The target was the delta subunit of ATP synthase from Lachnospiraceae, or possibly one domain of that protein.

Target sequence: MTQTAINYAKVLYELGIDKTIIEETEEAFKKVPKLRTSLMSPIIPIQVKHSIIEKVFQKEIKNFLKILCDYHSVEVIEDIFSAYKEYYNEQNGILPAVLTYVDCPSEQQLEQMKTFLCRKYHVKDVEWQLEQDDKLLGGFILHVKDYEYDWSLRGRMNQLRLIWR

The starting design was a helical minibinder of 74 residues: DLVDELEQRARNNADDEDVVRAVMQVLEALIYLFERRLRREGGDDGDAEADREELRELRKAYRRLRDRVRRRLQ

Here is the predicted structure of the unmutated complex.
Amino acid sequence: MTQTAINYAKVLYELGIDKTIIEETEEAFKKVPKLRTSLMSPIIPIQVKHSIIEKVFQKEIKNFLKILCDYHSVEVIEDIFSAYKEYYNEQNGILPAVLTYVDCPSEQQLEQMKTFLCRKYHVKDVEWQLEQDDKLLGGFILHVKDYEYDWSLRGRMNQLRLIWR
Amino acid sequence: DLVDELEQRARNNADDEDVVRAVMQVLEALIYLFERRLRREGGDDGDAEADREELRELRKAYRRLRDRVRRRLQ
């Protein structure tokens, strides 16, 4: 990830735009690859690119996107959004966590895991990424930063296998 | 109007395959974005009707350009 993308991400954060607007904008670029290509095109005049932005996006993000077009930086827009999410979490005491499961956790289970993580990592909140994996045989695996908490049935069966040696 | 400007640019540069292709790619992107927006909106509010009208104009412009390209290949 380039320093240019990180710098744009910090500017985007400082604009104070509602995070849901940022997420909706990112989704449009992910779902419509020709949008990025069109805004990058050297053949399409800058005035036309600005008009596309005016027609498609919410008011709060328009000027930021126009600046990216003006400075030929639309190429790194996906990196900008990734850096924004990372910076947002850092500034707001939010810990990203990946939870892999067979059966979707209940709200109570997620709240208990959140309480554990907030206490352990001294953060205010947890942002969950929920991933289903039928190969676990049961339980869950929690991945946070560089640590893994393997409470799956698969993990316990592997430990029993090692005991046989 | 964005649609008129896109179509006029393609007409003024009809012999330049790169320009025509770039304009058609913009129209394709816009069509997809408005289709996606309408799927999420649903209902009969004024914003949804304006979006449906814009989608119709985008599709008309795209079809006119596509048909012009096809005739030039004959």
């Amino acid at each position: 990830m380039t320093q240019t993308a990180i710098n744009y991400a910090k500017v985007l954060y400082e604009l104070g735009i509602d995070k849901t607007i940022i997420e909706e904008t990112e989704e449009a670029f992910k779902k419509v690859p020709k949008l990025r290509t069109s805004l990058m095109s050297p053949i399409i005049p800058i005035q036309v690119k600005h008009s596309i932005i005016e027609k498609v996006f919410q008011k709060e993000i328009k000027n930021f996107l126009k600046i990216l077009c003006d400075y030929h930086s639309v190429e790194v827009i996906e990196d900008i959004f990734s850096a924004y999410k990372e910076y947002y979490n850092e500034q707001n005491g939010i810990l990203p966590a990946v939870l892999t499961y067979v059966d979707c956790p209940s709200e109570q289970q997620l709240e208990q895991m959140k309480t554990f993580l907030c206490r352990k990592y001294h953060v205010k909140d947890v942002e969950w990424q929920l991933e289903q994996d039928d190969k676990l045989l049961g339980g869950f695996i929690l991945h946070v930063k560089d640590y893994e908490y393997d409470w799956s049935l698969r993990g316990r069966m592997n430990q029993l296998r090692l005991i046989w040696r | 109007d964005l649609v008129d400007e896109l179509e006029q640019r393609a007409r003024n540069n009809a012999d330049d395959e790169d320009v025509v292709r770039a304009v058609m790619q913009v129209l394709e992107a816009l069509i997809y974005l408005f289709e996606r927006r309408l799927r999420r909106e649903g209902g009969d509010d004024g914003d949804a009707e304006a979006d449906r009208e814009e989608l119709r104009e985008l599709r008309k412009a795209y079809r006119r350009l596509r048909d012009r390209v096809r005739r030039r290949l004959q």

The site on the target comprised helical surfaces and adjoining loops. Val32, Leu35, Ile43, Ile44, Pro45, Val48, Ile52 and Val56 provided a nonpolar surface, accompanied by the charged Glu27, Lys31, Lys34 and Lys55. The binder met it mainly through helices 1 and 2. All complexes were computer models, and all binding outcomes were predicted from them rather than measured. Each variant was made by mutating the binder in the best design so far.

## Variant 1: Ala29 and Arg36

Two mutations were made in helix 2, Ala29 to Phe and Arg36 to Tyr. Ala29 had rested against target Lys34, and Arg36 had formed a salt bridge with target Glu27. The predicted effect was strongly negative, and no reliable complex emerged. Crowding by the phenyl ring or loss of the charge pair could have been responsible.

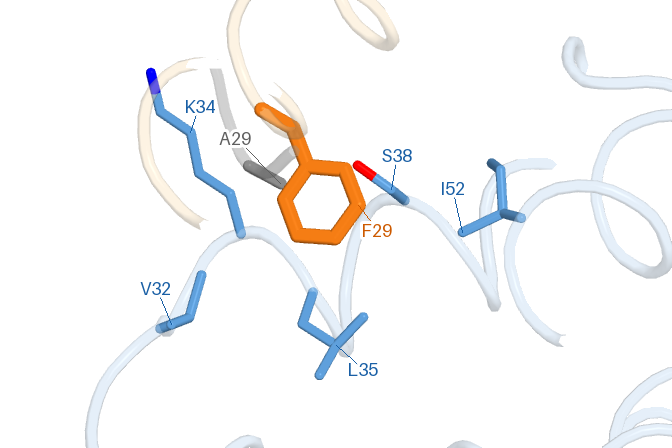
Binder Ala29 to Phe, with the old side chain in gray, the new one in orange, and target residues including Lys34, Leu35 and Ser38 in blue. Here and below, any dashes link polar atoms that lie close in one sampled model; some don't hold up in repeat predictions, and the text doesn't count them.

## Variant 2: Glu5 and Ala22

Glu5 to Leu in helix 1 was combined with Ala22 to Glu in helix 2. Glu5 had contacted target Val48, while Ala22 lay against target Ile43 and Ile44. The pair had a large negative predicted effect, leaving the binder's placement uncertain. Burying a carboxylate against isoleucines was a plausible cost, although neither mutation was tested alone.

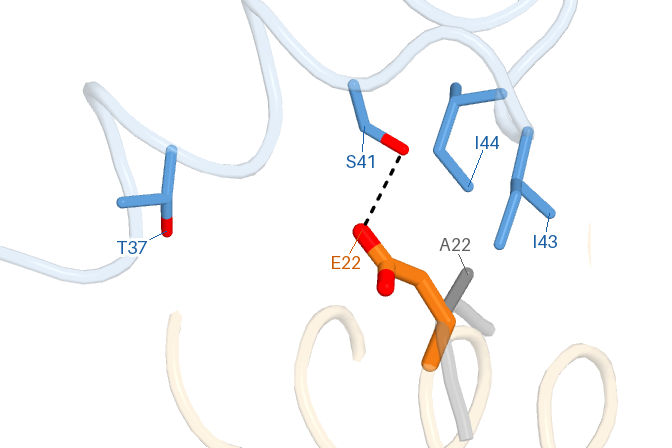
Binder Ala22 to Glu beside target Ser41, Ile43 and Ile44.

## Variant 3: Leu2

The mutation Leu2 to Ile altered a helix 1 residue that touched target Ser51, Ile52 and Lys55. Its predicted effect was strongly negative. Isoleucine kept those neighbors, but packing was lost between binder Glu5 and target Val48, and between binder Glu28 and target Lys34. Branching closer to the backbone may have shifted how the binder sat.

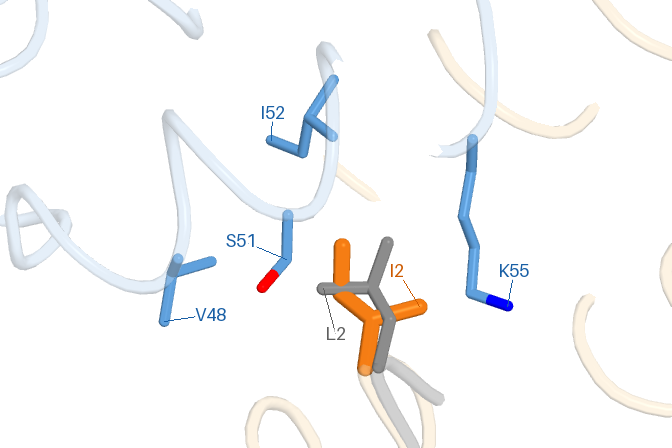
Binder Leu2 to Ile with target Val48, Ser51, Ile52 and Lys55.

## Variant 4: Glu5

Glu5 to Met replaced the acidic side chain next to target Val48 with a flexible, nonpolar one. The predicted effect was negative. Methionine retained that contact and also reached target Gln47, so the contacts did not explain the decline. A polar group may suit this position better.

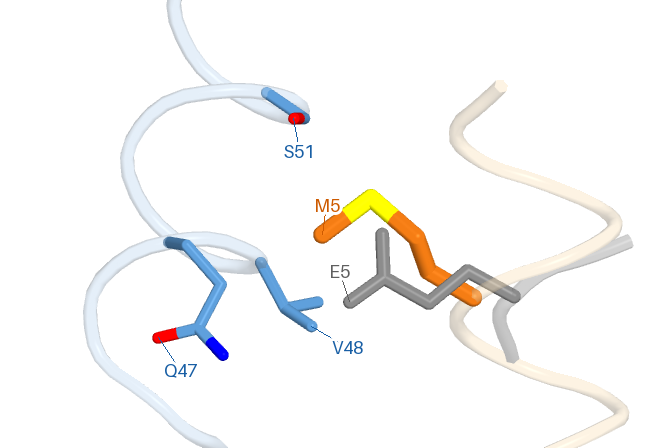
Binder Glu5 to Met near target Gln47, Val48 and Ser51.

## Variant 5: Leu6 and Arg36

This variant carried Leu6 to Ile and Arg36 to Leu. Leu6, in helix 1, had only grazed target Val48, whereas Arg36 had paired with target Glu27. The prediction showed a large negative effect. Ile6 remained marginal, Leu36 lay against target Lys31, and binder Glu28 lost its packing with target Lys34. Removal of the salt bridge, shared with variant 1, was a likely contributor.

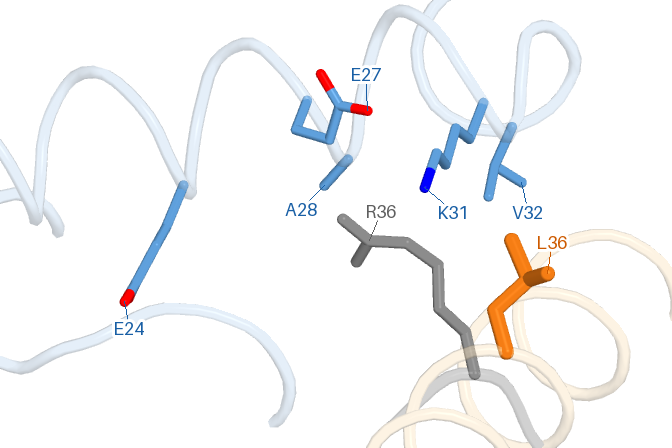
Binder Arg36 to Leu among target residues including Glu27, Ala28 and Lys31.

## Variant 6: Arg9 and Tyr32

Arg9 to Ala shortened a helix 1 residue lying against target Pro45, and Tyr32 to Trp enlarged a helix 2 residue touching target Lys31 and Val32. Together they had a strongly negative predicted effect. The binder could not be placed reliably, perhaps because alanine left the proline uncovered or the indole fitted poorly.

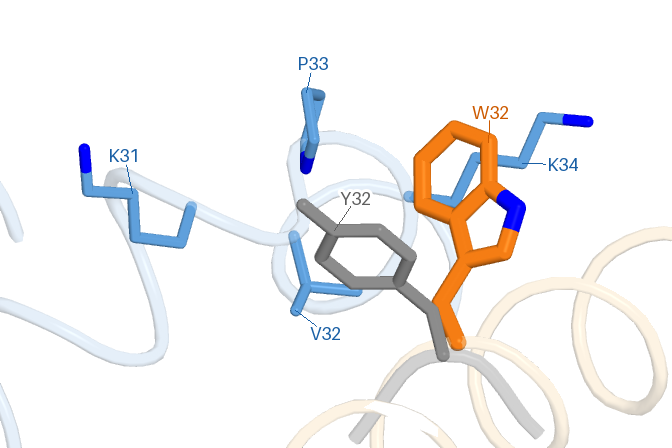
Binder Tyr32 to Trp with target Lys31, Val32, Pro33 and Lys34.

## Variant 7: Glu54

In helix 3, Glu54 to Phe replaced a residue that both lay against target Lys55 and formed a salt bridge with it. The predicted effect was positive, and this became the best design so far. Phe54 stayed against the lysine, although binder Leu2 lost contact with it and binder Glu28 lost its packing with target Lys34. Exposed salt bridges often contribute little, and a ring covering the lysine's hydrocarbon stem may have been worth more.

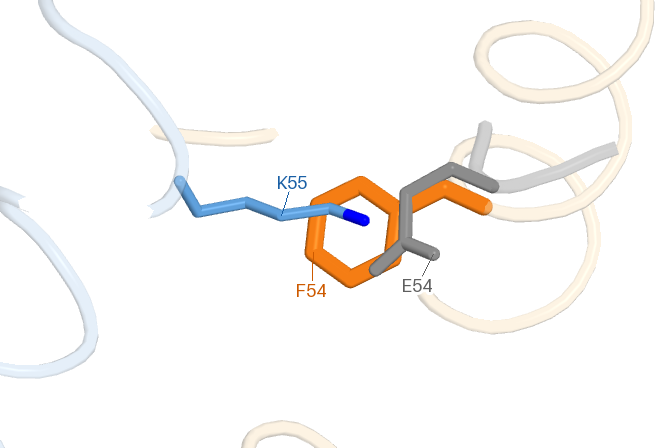
Binder Glu54 to Phe next to target Lys55.

## Variant 8: Leu30

With Phe54 carried forward, Leu30 to Glu was introduced in helix 2, where leucine had lightly brushed target Ile52 and Val56. A large negative effect was predicted, with no dependable binding arrangement. Despite its sparse contacts, the position probably lay in surroundings too nonpolar for a charge.

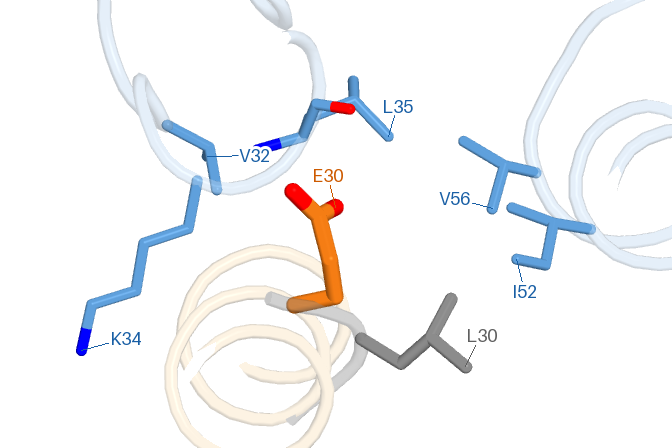
Binder Leu30 to Glu, overlaid on the earlier design's pose, near target Leu35, Ile52 and Val56.

## Variant 9: Leu2

Leu2 to Gln put an amide where leucine had contacted target Ser51 and Ile52. The predicted effect was strongly negative, and the complex was poorly defined. Taken with the isoleucine variant, this suggested that both the shape and the nonpolar character of leucine mattered.

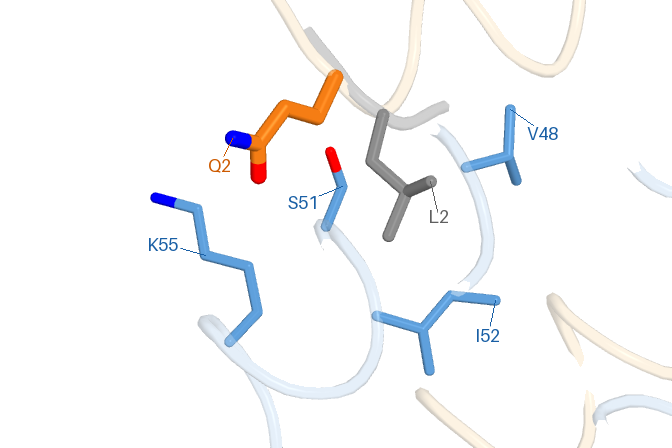
Binder Leu2 to Gln with target Val48, Ser51, Ile52 and Lys55.

## Variant 10: Ala29 and Leu30

Ala29 to Leu and Leu30 to Met changed adjacent residues, the first against target Lys34 and the second at the margin of target Ile52 and Val56. Their predicted effect was large and negative, and no trustworthy placement was found. As in variant 1, a bigger residue at position 29 may have held helix 2 away from the target, though methionine could also have contributed.

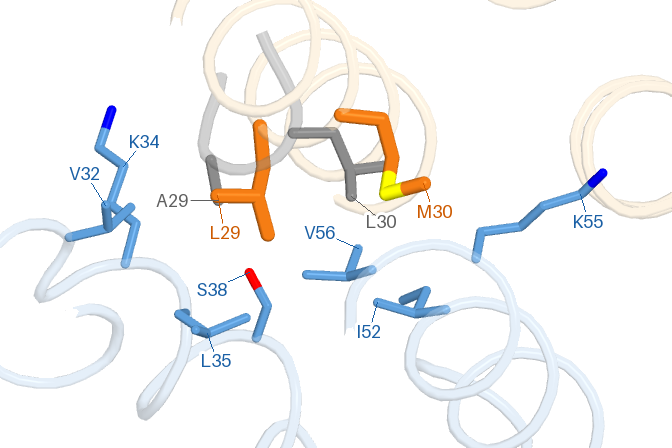
Binder Ala29 to Leu and Leu30 to Met facing target residues including Lys34, Leu35, Ile52 and Val56.

## Variant 11: Arg9 and Glu28

Arg9 to Tyr was paired with Glu28 to Gln. Arg9 had rested on target Pro45, and Glu28, in helix 2, had formed a salt bridge with target Lys34. The predicted effect was positive, and both mutations joined Phe54 in the best design so far.

Tyr9 kept the proline contact and added a hydrogen bond to the backbone of target Ile43, while Gln28 hydrogen-bonded to target Lys34. Elsewhere, binder Glu5 gained a hydrogen bond to target Ser51 and binder Leu2 regained target Lys55. Binder Leu33 and Phe34 lost their packing with target Leu35 and Lys55, respectively. Tyrosine plausibly suited the loop by offering both a flat ring and a hydroxyl, but the two mutations' contributions were not separated.

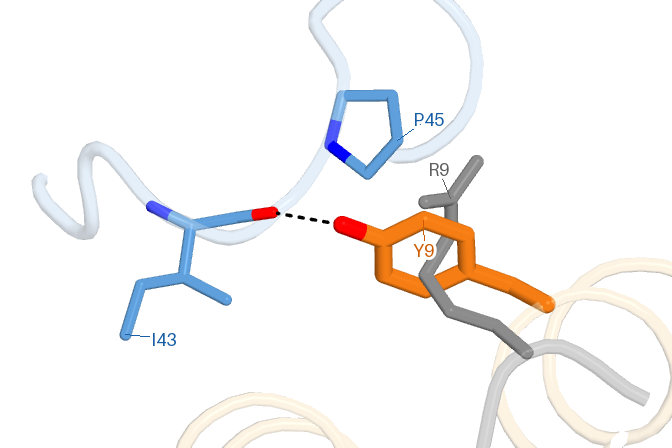
Binder Arg9 to Tyr beside target Ile43 and Pro45.

## Variant 12: Gln28 and Arg37

The mutations were Gln28 to Glu and Arg37 to Tyr, both in helix 2. The old residues had hydrogen-bonded to target Lys34 and the backbone of target Val56, respectively. The predicted effect proved strongly negative. Glu28 restored its salt bridge, but Tyr37 found no stable partner, and binder Arg36 lost its bridge to target Glu27. Disturbance of that neighboring charge pair may have accounted for part of the cost.

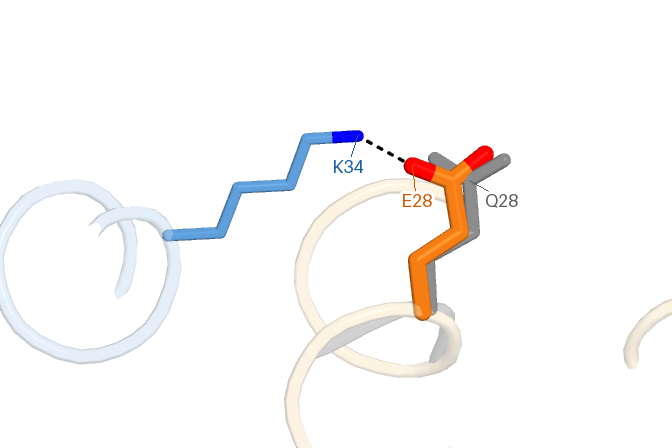
Binder Gln28 to Glu next to target Lys34.

## Variant 13: Asp18

Asp18 to Gln removed a charge from a helix 2 position that only skimmed target Ile43. The predicted effect was neutral, and the mutation was not retained. Glutamine made the same glancing contact, consistent with a peripheral position.

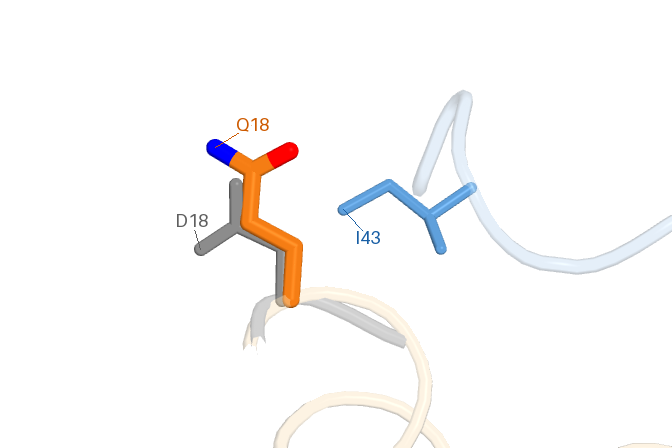
Binder Asp18 to Gln near target Ile43.

## Variant 14: Leu6 and Leu30

Leu6 to Phe was combined with Leu30 to Met. By this stage Leu6 sat against target Val48, while Leu30 still only brushed target Ile52 and Val56. The combination had a strongly negative predicted effect and gave no reliable complex. The ring may have been too bulky, or methionine, also present in variant 10, may have unsettled the packing around helix 2.

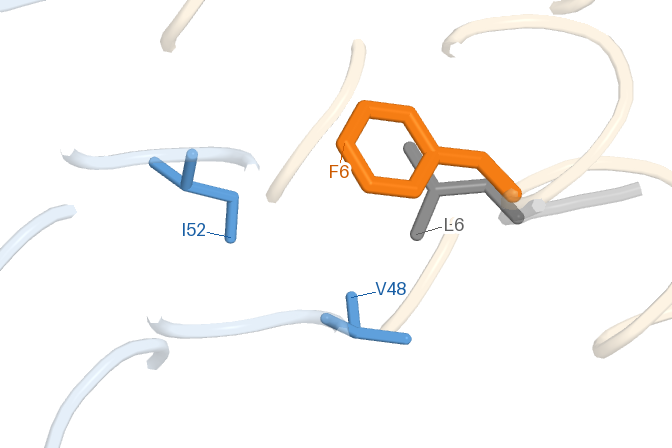
Binder Leu6 to Phe with target Val48 and Ile52.

## Variant 15: Arg59

Arg59 to Gln changed a helix 3 residue with no persistent contact with the target. The predicted effect was negligible, and arginine was kept. Glutamine also stayed clear of the target, which probably explained the indifference.

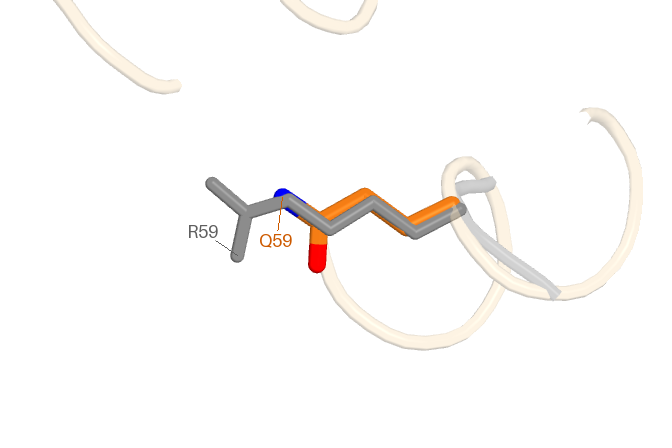
Binder Arg59 to Gln, with no target residue close enough to be drawn.

## Variant 16: Glu5 and Val26

This variant carried Glu5 to Gln and Val26 to Gln. Glu5 had hydrogen-bonded to target Ser51, and Val26, in helix 2, had nestled against target Ile44 and Ile52. The predicted effect was strongly negative. Gln5 preserved its bond, whereas Gln26 kept target Ile52 but exchanged Ile44 for a hydrogen bond to target Ser38. Binder Gln28 also lost its bond to target Lys34. A polar amide in this nonpolar patch was the likelier cause, though it was not isolated.

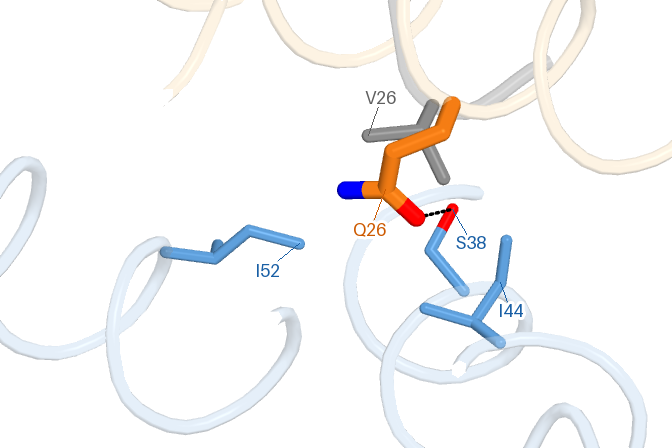
Binder Val26 to Gln among target Ser38, Ile44 and Ile52.

## Variant 17: Asp18

Asp18 to Ser placed a smaller, uncharged residue at the fringe of target Ile43. Essentially no effect was predicted, and the best design so far stood. Serine touched the isoleucine just as lightly, suggesting that neither charge nor length mattered much here.

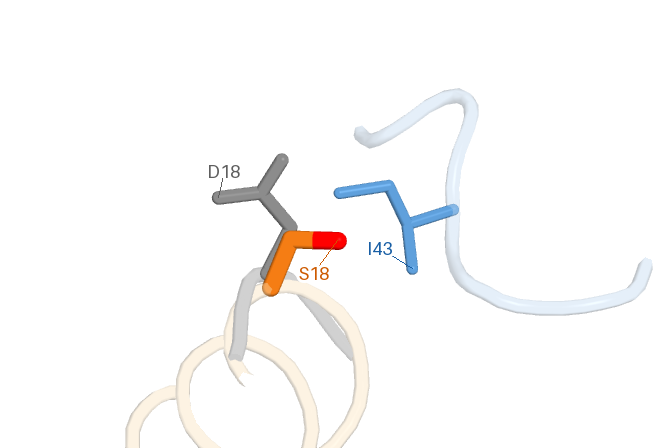
Binder Asp18 to Ser near target Ile43.

## Variant 18: Val26 and Phe34

Val26 to Met and Phe34 to Leu were made together in helix 2. Val26 had contacted target Ile44 and Ile52, and Phe34 had grazed target Lys55 and Val56. Their predicted effect was negative.

Met26 reached target Ser38, Leu39 and Ile52 but left Ile44, and Leu34 had no lasting contact. Binder Leu30, Leu33 and Phe54 gained packing with target Ile52, Ala28 and Val56, respectively, while binder Glu5 lost its bond to target Ser51. The added contacts may have reflected a shifted interface that fitted less well.

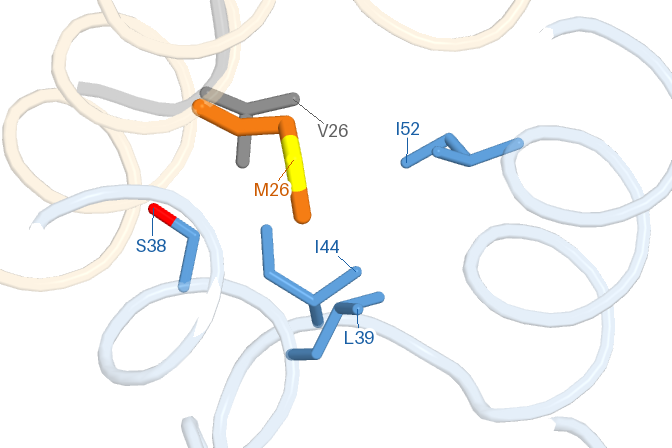
Binder Val26 to Met with target Ser38, Leu39, Ile44 and Ile52.

## Variant 19: Asp18 and Arg37

Asp18 to Asn, at the edge of target Ile43, accompanied Arg37 to Lys, which replaced the hydrogen-bond donor to the backbone of target Val56. The predicted effect was neutral, and neither mutation was adopted. Asn18 remained peripheral and Lys37 made no stable contact, while binder Leu33 and Phe34 regained target Leu35 and Lys55, respectively. The backbone bond was perhaps dispensable, or the recovered packing offset its loss.

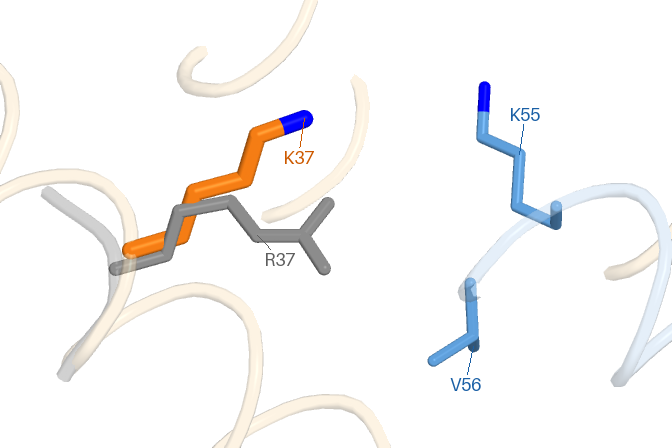
Binder Arg37 to Lys beside target Lys55 and Val56.

## The resulting design

The best design overall was variant 11, which carried Arg9 to Tyr, Glu28 to Gln and Glu54 to Phe. Relative to the starting design, their combined predicted effect was strongly positive, and the interface was modelled with confidence.

Final sequence: DLVDELEQYARNNADDEDVVRAVMQVLQALIYLFERRLRREGGDDGDAEADREFLRELRKAYRRLRDRVRRRLQ

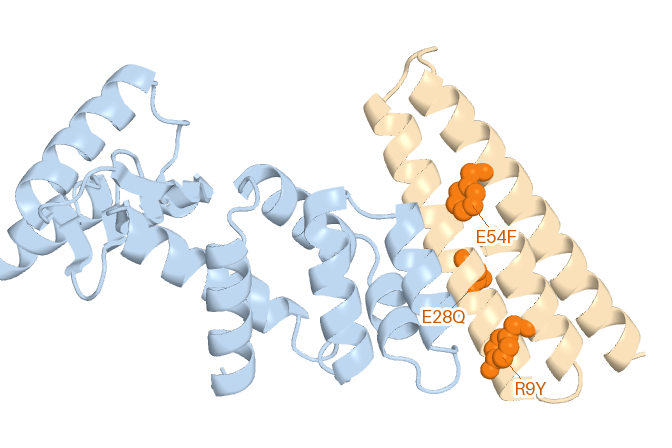
The whole final complex, with the target in pale blue, the binder in pale orange, and the changed side chains Tyr9, Gln28 and Phe54 as orange spheres.

## What the target wants from a binder

The predictions favored a closely fitted nonpolar center. On helix 2, binder Val19, Ala22 and Val26 together covered target Ile43, Ile44 and Ile52, the small Ala29 lay against target Lys34, and Tyr32 and Leu33 met target Val32, with Leu33 also reaching Val56. On helix 1, leucine was preferred at position 2 against target Ser51, Ile52 and Lys55, and Leu6 covered target Val48.

Around that center, the favored binder placed Phe54 against target Lys55, the only predicted gain traced to a single mutation. Tyr9 at the target's Ile43 to Pro45 loop and Gln28 at target Lys34 were favored as a pair. The predictions also supported keeping binder Glu5 near target Ser51 and, less directly, binder Arg36 opposite target Glu27. Binder positions 18 and 59 tolerated the polar replacements tried, and position 37 accepted lysine alongside Asn18.

The predictions argued against polar or charged side chains at binder positions 2, 22, 26 and 30, and against added bulk at positions 6, 26, 29 and 32, although much of that evidence came from paired mutations. Additional contacts alone did not ensure better predicted binding, and even exchanging leucine for isoleucine at position 2 carried a large predicted cost.